The target was a RiboL-PSP-HEPN domain-containing protein from Bacteroidota.

Target sequence: MEKYEQRLINLIKSAQEEYSDKYFIIAIPVFLGKKFVAYCSMKEDIELIIKYIDLLNEEVDDVIKSSLTYALISLYGKCFTDASKQKFPKLESKNLFEDKPELLLQHEFLMDLRHHFIAHRGETESEIGISYLIIPKEGDMNETQVRFSQLKQISFSKQQLNLLKELMLYIHNYLIEKIQKNGQKLHDDCFKIFDINTLKSMMINSVK

Starting minibinder sequence: MSKKEKVTEDVEKIFDRLARKYARIGDEQAVYDIFLFKENMLPKLSEERLEALKEALEEHEKEMNEYFGWTNDDD

Predicted starting complex, target first:
């Protein structure tokens, strides 16, 4: 509990530093703003994925490419993961992609990659390992060795990256609309429930 | 029992259900916010504002039950 209180204080302090002392900064109780926060968090994740796609279109070394791909798949899956494993509502793919079959195909492709890429060790399309012998054609058989080689990466073509970016831009626009609607609702609810004096009494004032 | 007392009791029942459900999924922030709100803010609200809060909480509970698959086992 004290760690959560300190985290909330730090967030409000950061907001106070971003906005001038001309503003009251008031934390909204989580039970009123849960959906708004979820959509905003998802929007930030989608924006980060778009940056990852842009970087993947550049020539980057294989370690960076692998890291960006793993992060992309993991962040995307968070938006659609079962809510019982997360503290926030999820996006519903049925509603989101209802008349968008090409986008739904890209969505299903990413979710299938997440299942295979993150969940499994062993032989998959993205992970194949072998052992092999190297034997000199001429010379001493004492120079034979057993070696290991593994193919562990998913590689996206430029065309695939463009399709994924179209998917992310579509979801981003959907989230903007949801944030605007839920933000207005949250604003209106707050002023129906609270007068200004009550709102001021909700301020966390523990900056030291 | 006055109207204000009745709506306060209804709001407290919703908060209690939500706190139990949030505790089950490990959302300590939500449980903490409910506790503090009940203790510090709820007594300050007029009857009209308590009715507005009740409506917002009913909508919130309905949405969260749908998203998380919760039931009201304590009915």

All structures and effects on binding described here came from computation, not from experiments.

The first candidate carried D33S and M41I, both in the binder's second helix. Asp33 lay against target Val30 and hydrogen-bonded to its backbone, while Met41 touched target Met202. For this pair, the predicted binding verdict was neutral. Ser33 kept both interactions, suggesting that a small polar side chain was enough there, and Ile41 added target Phe194. Binder His60 and Phe68 each lost a contact. The starting design remained the baseline.

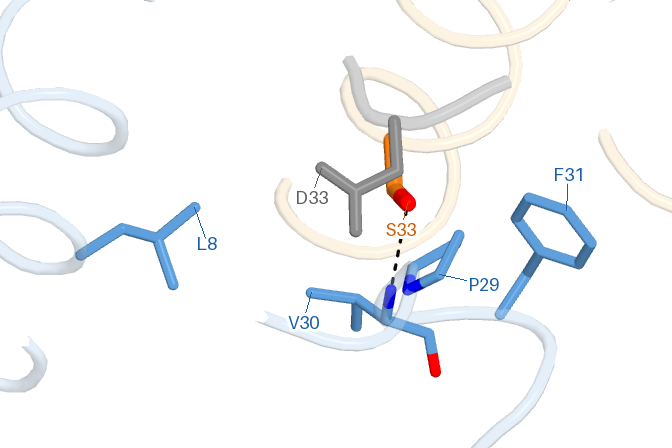
D33S near target Pro29, Val30 and Phe31, with the old side chain in gray, the new one in orange and target residues in blue. Here and below, any dashes link polar atoms that lie close in one sampled model; the description keeps to bonds found in a majority of the models.

The next candidate combined E28S in helix 2 with L57Y in helix 3. Glu28 rested on target Tyr4, and Leu57 on target Phe31. The change was predicted to hurt binding badly, and no reliable bound arrangement emerged. Tyrosine may have been too bulky beside Phe31, though the shortening at position 28 could also have been responsible.

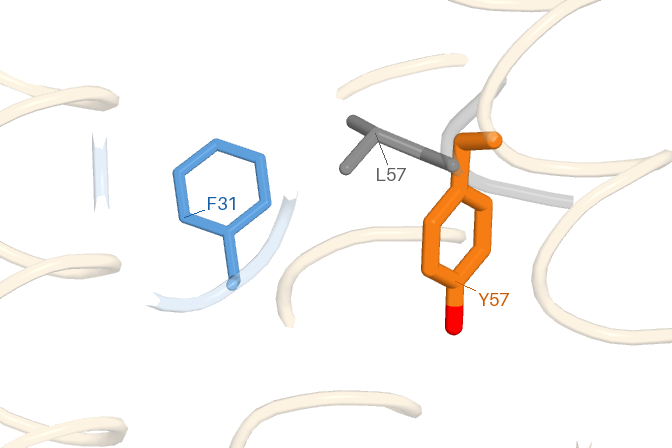
L57Y beside target Phe31.

L53V and F68L shrank two hydrophobic side chains in helix 3. Leu53 touched target Ile193, and Phe68 sat against target Ala83, Lys87 and Phe88. My read of the prediction was a large loss in affinity. The binder could not be placed with confidence, perhaps because one or both smaller residues no longer reached the target.

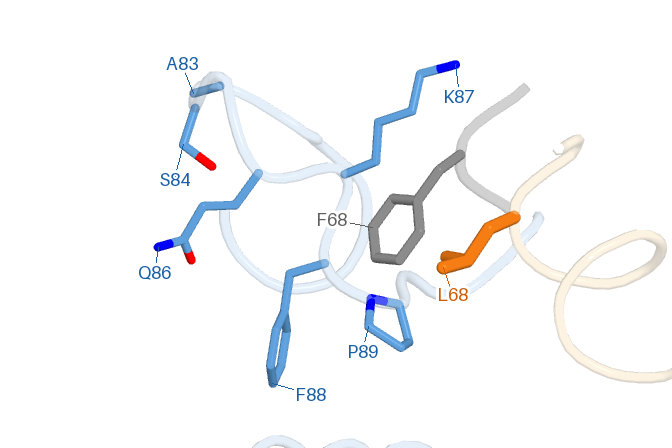
F68L by the target stretch from Ala83 to Pro89.

D33M and F37M put two methionines into helix 2. Asp33 held the backbone of target Val30, and Phe37 nestled among target Pro29, Phe31 and Phe194. This variant was predicted to bind much worse. Met37 kept the same neighbors, but Met33 lost the hydrogen bond and touched only Pro29, while binder Ile34 came off Phe31. A long side chain at 33 or the loss of the rigid ring at 37 could have loosened the fit.

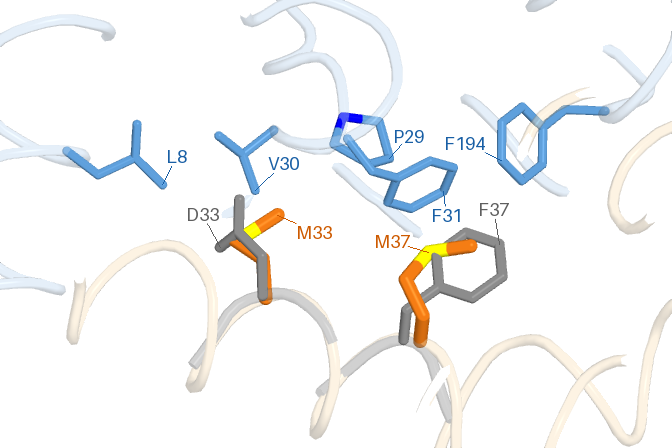
D33M and F37M among target Pro29, Val30, Phe31 and Phe194.

I25V in helix 1 was paired with L53E. Ile25 only grazed target Gln86 and Lys87, and Leu53 lay on target Ile193. The computed verdict was strongly unfavorable, with no dependable model of the complex. A charge against the nonpolar Ile193 seemed the likelier cause, and both replacements of Leu53 had now accompanied large losses, although neither was tested alone.

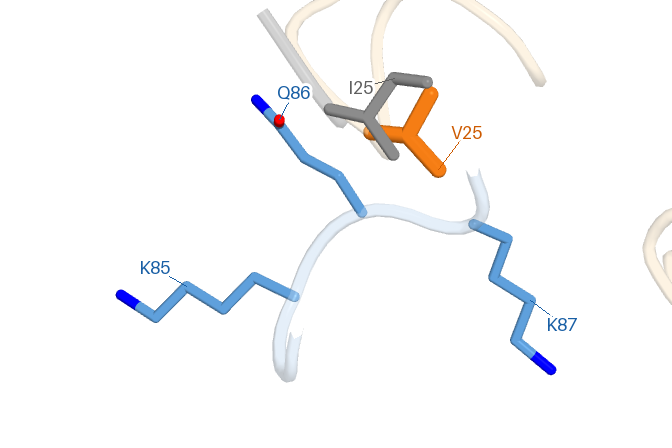
I25V near target Lys85, Gln86 and Lys87.

D33Y stood alone, replacing the aspartate that hydrogen-bonded to the backbone of target Val30. The mutation hurt predicted binding severely and left the binder's placement uncertain. Here the loss belonged to one position. Since serine had been tolerated, the likely explanation was that a large ring could not fit so close to the target's main chain.

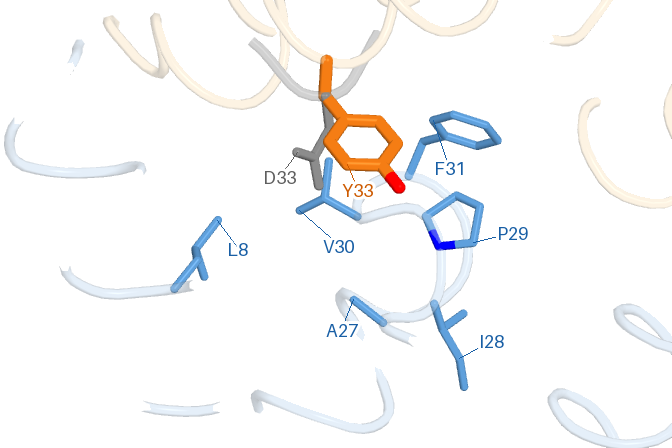
D33Y beside target Leu8 and the stretch from Ala27 to Phe31.

Another candidate carried G26R, in the loop after helix 1, and R49A in helix 3. The backbone of Gly26 hydrogen-bonded to target Lys87. Arg49 bonded to the backbones of target Phe191 and Lys192 and leaned on target Ile193 and Asp195. I read the prediction as no real difference in affinity. Arg26 found no lasting partner and Ala49 kept only Ile193, while binder His60, Met64 and Tyr67 gained contact with target Phe88. Either that packing compensated or the lost hydrogen bonds had contributed little. The baseline stayed unchanged.

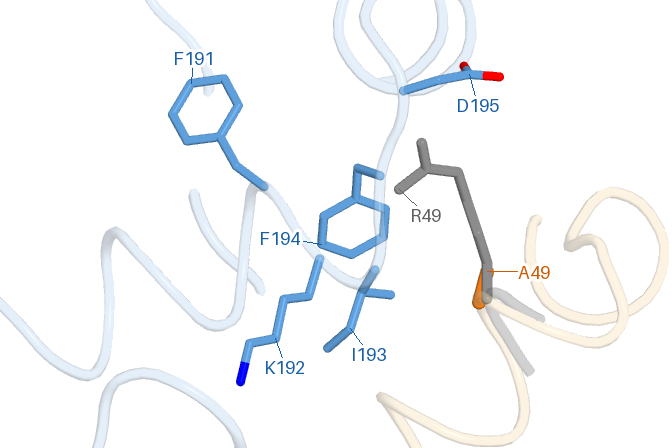
R49A along target Phe191 to Asp195.

Y32W and R49W introduced two tryptophans. Tyr32, in helix 2, touched target Met1 and hydrogen-bonded to target Glu5, and Arg49 reached the backbones of target Phe191 and Lys192. The variant was expected to bind far worse, and no trustworthy complex was obtained. Alanine had been tolerated at 49, so added bulk at either site, or the missing tyrosine hydroxyl, seemed more likely to blame than the absence of arginine.

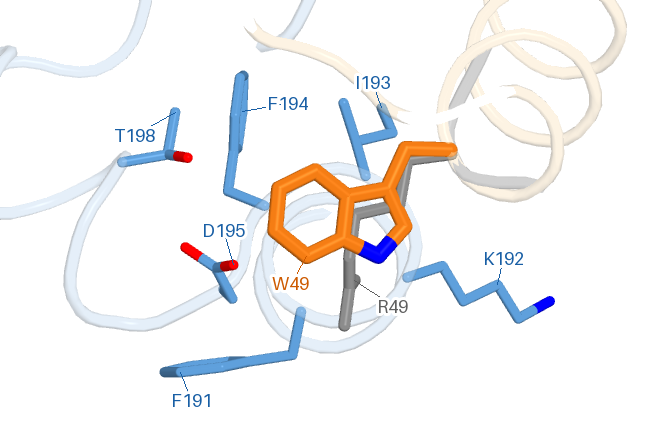
R49W, laid onto the baseline's pose, near target Phe191 to Asp195 and Thr198.

F15L in helix 1 came with M41I. Phe15 touched target Phe31, and Met41 touched target Met202. The predicted verdict on this pair was favorable. Leu15 stayed on Phe31, Ile41 reached both Met202 and target Phe194, and binder Lys44 gained a hydrogen bond to target Ser201. The branched isoleucine may have filled this nonpolar patch better, but it had brought no gain alongside D33S, so the credit stayed with the pair. This candidate became the baseline.

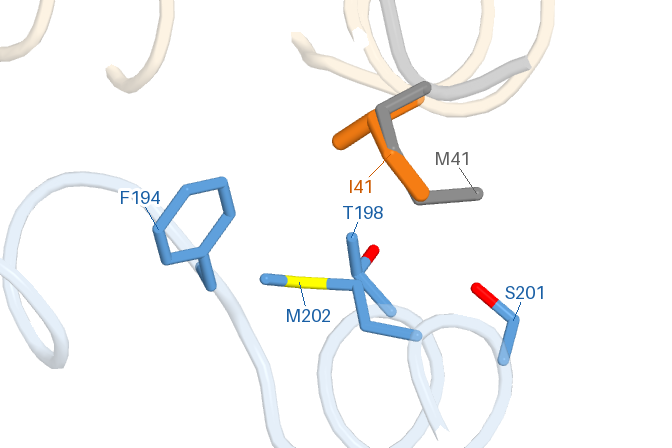
M41I among target Phe194, Thr198, Ser201 and Met202.

L15F restored the phenylalanine, together with Q29H in helix 2. Leu15 lay on target Phe31, and Gln29 on target Tyr4. The change was neutral for predicted binding. Both new residues kept those partners, which suggested that position 15 accepted either hydrophobic side chain. The baseline retained Leu15 and Gln29.

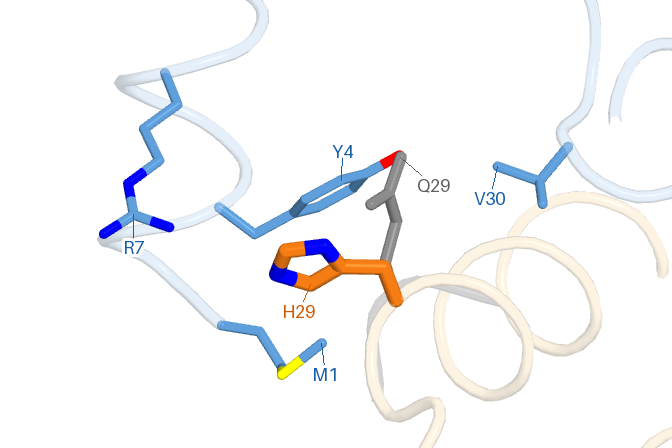
Q29H near target Met1, Tyr4, Arg7 and Val30.

H60L was a single mutation in helix 3, where His60 pressed against target Phe31 and hydrogen-bonded to its backbone. My reading of the model was a gain in affinity. Leu60 only brushed Phe31 and target Phe88, while binder Met64 settled onto Phe88. The contacts did not fully explain the gain. Possibly a nonpolar, helix-favoring leucine suited the space between two aromatic rings better than histidine, even at the cost of a hydrogen bond. H60L joined the baseline.

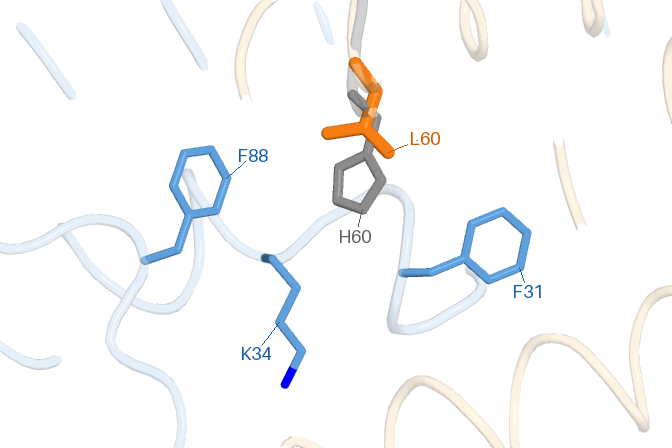
H60L near target Phe31, Lys34 and Phe88.

L45K altered the loop before helix 3, and E63P the helix itself. Leu45 touched target Phe194, and Glu63 formed a salt bridge with target Lys35. This variant was predicted to bind much worse, and its position on the target was unresolved. Proline removed the charge pair and probably distorted the helix, while lysine brought a charge to a hydrophobic patch. Either could have been enough.

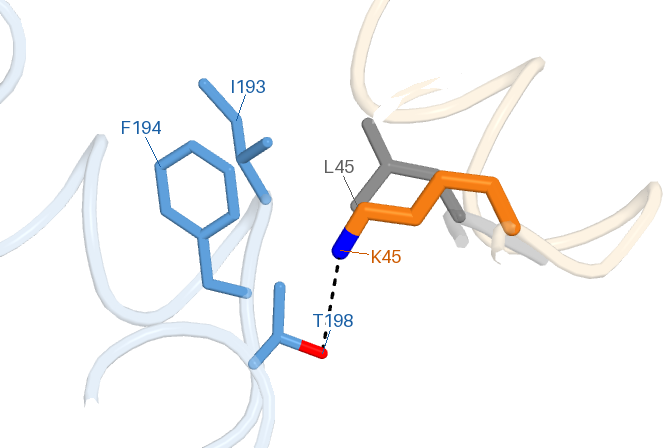
L45K near target Ile193, Phe194 and Thr198.

D33S returned, now with A56V in helix 3. In this baseline Asp33 touched target Pro29 and Val30 and bonded to the backbones of target Val30 and Phe31. Ala56 scarcely reached target Asp189 and Ile193. The computed binding verdict was favorable. Ser33 kept the Val30 contact and the bond to Phe31, Val56 made firm contact with Asp189 and Ile193, and binder Ala30 came onto Phe31. Valine plausibly filled a gap while serine let helix 2 sit closer, though their shares could not be separated. Both were carried into the baseline.

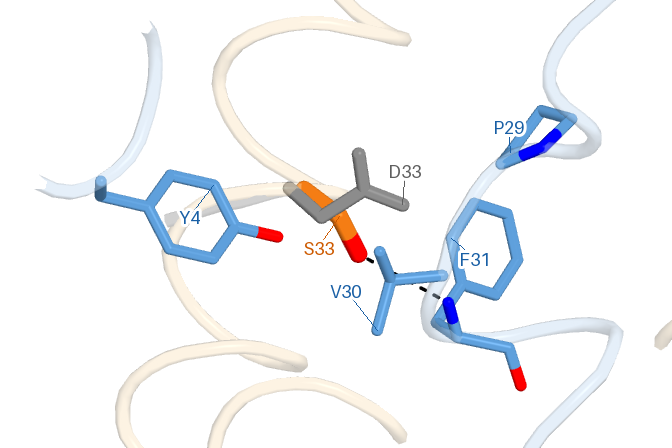
D33S near target Tyr4, Pro29, Val30 and Phe31.

A30G and S33E both fell in helix 2. Binder Ala30 touched target Phe31, and Ser33 touched target Val30 and bonded to the Phe31 backbone. The change was predicted to hurt binding. Gly30 had no consistent contact, Glu33 kept Val30 without the hydrogen bond, and binder Tyr22 also lost its bond to Phe31. The result fitted a preference for short polar residues at 33, but glycine could also have weakened the helix.

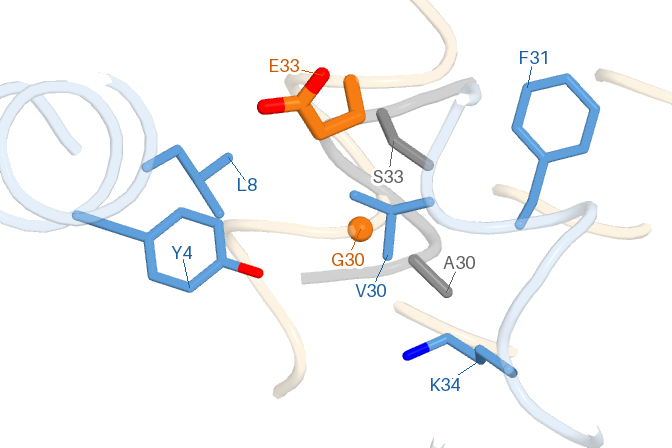
S33E and A30G near target Tyr4, Val30, Phe31 and Lys34.

I25Y and L57F added two aromatic rings. Ile25 rested on target Gln86, and Leu57 on target Phe31. I read the prediction as a large drop in affinity. Each ring gained a neighbor, target Lys87 for Tyr25 and target Leu32 for Phe57, but binder Ala30 and Ser33 lost their interactions with Phe31, and Lys44 its bond to target Ser201. As with L57Y, a ring at 57 may have disturbed the fit around Phe31, although Tyr25 could not be ruled out.

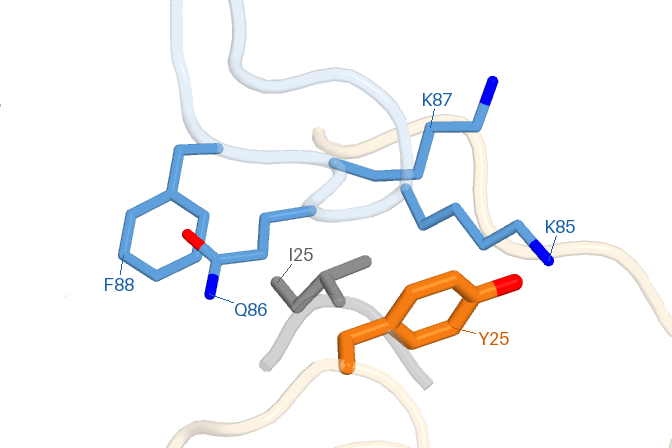
I25Y beside target Lys85 to Phe88.

F37E was combined with R49S. Phe37 sat among target Pro29, Phe31 and Phe194, and Arg49 bonded to the backbones of target Phe191 and Lys192. The variant was expected to bind worse. Glu37 lost Phe194, and Ser49 held only a hydrogen bond to the backbone of target Ile193. Because a small residue at 49 had been tolerated before, the charge in a hydrophobic pocket at 37 was the more probable cause.

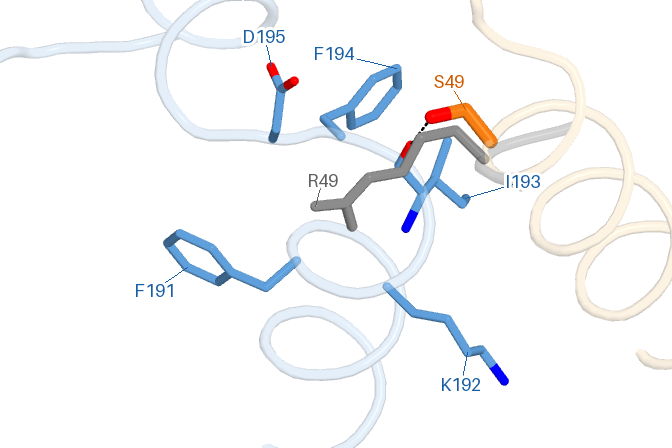
R49S along target Phe191 to Asp195.

The best design overall carried F15L, D33S, M41I, A56V and H60L. It was predicted to bind far better than the start, with a confidently modelled interface.

Final sequence: MSKKEKVTEDVEKILDRLARKYARIGDEQAVYSIFLFKENILPKLSEERLEALKEVLEELEKEMNEYFGWTNDDD

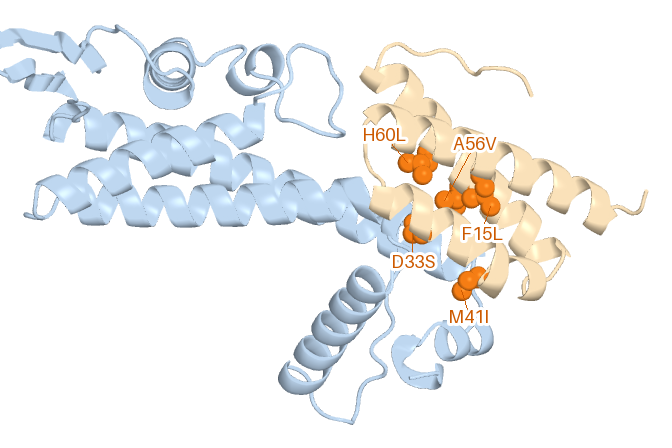
The final complex, with the target in pale blue, the binder in pale orange and the side chains that differ from the start as orange spheres.

The predictions favored a close-fitting hydrophobic surround for target Phe31, supplied by binder Leu15, Tyr22, Ala30, Ile34, Phe37 and Leu57, with leucine preferred to histidine at nearby position 60. Position 33 did best with a short polar side chain that could bond to the target backbone. A second nonpolar patch, target Ile193, Phe194 and Met202, was matched by binder Phe37, Ile41, Leu53 and Val56. Binder Met64, Tyr67 and Phe68 covered target Phe88, and the acidic Asp27, Glu59 and Glu63 paired with target Lys34, Lys185 and Lys35, respectively.

The clearest thing to avoid was bulk at position 33. On the weaker evidence of paired mutations, the predictions also disfavored rings at 57, charges at 37, 45 or 53, smaller residues at 53 or 68, tryptophan at 32 or 49, and glycine or proline within the contacting helices.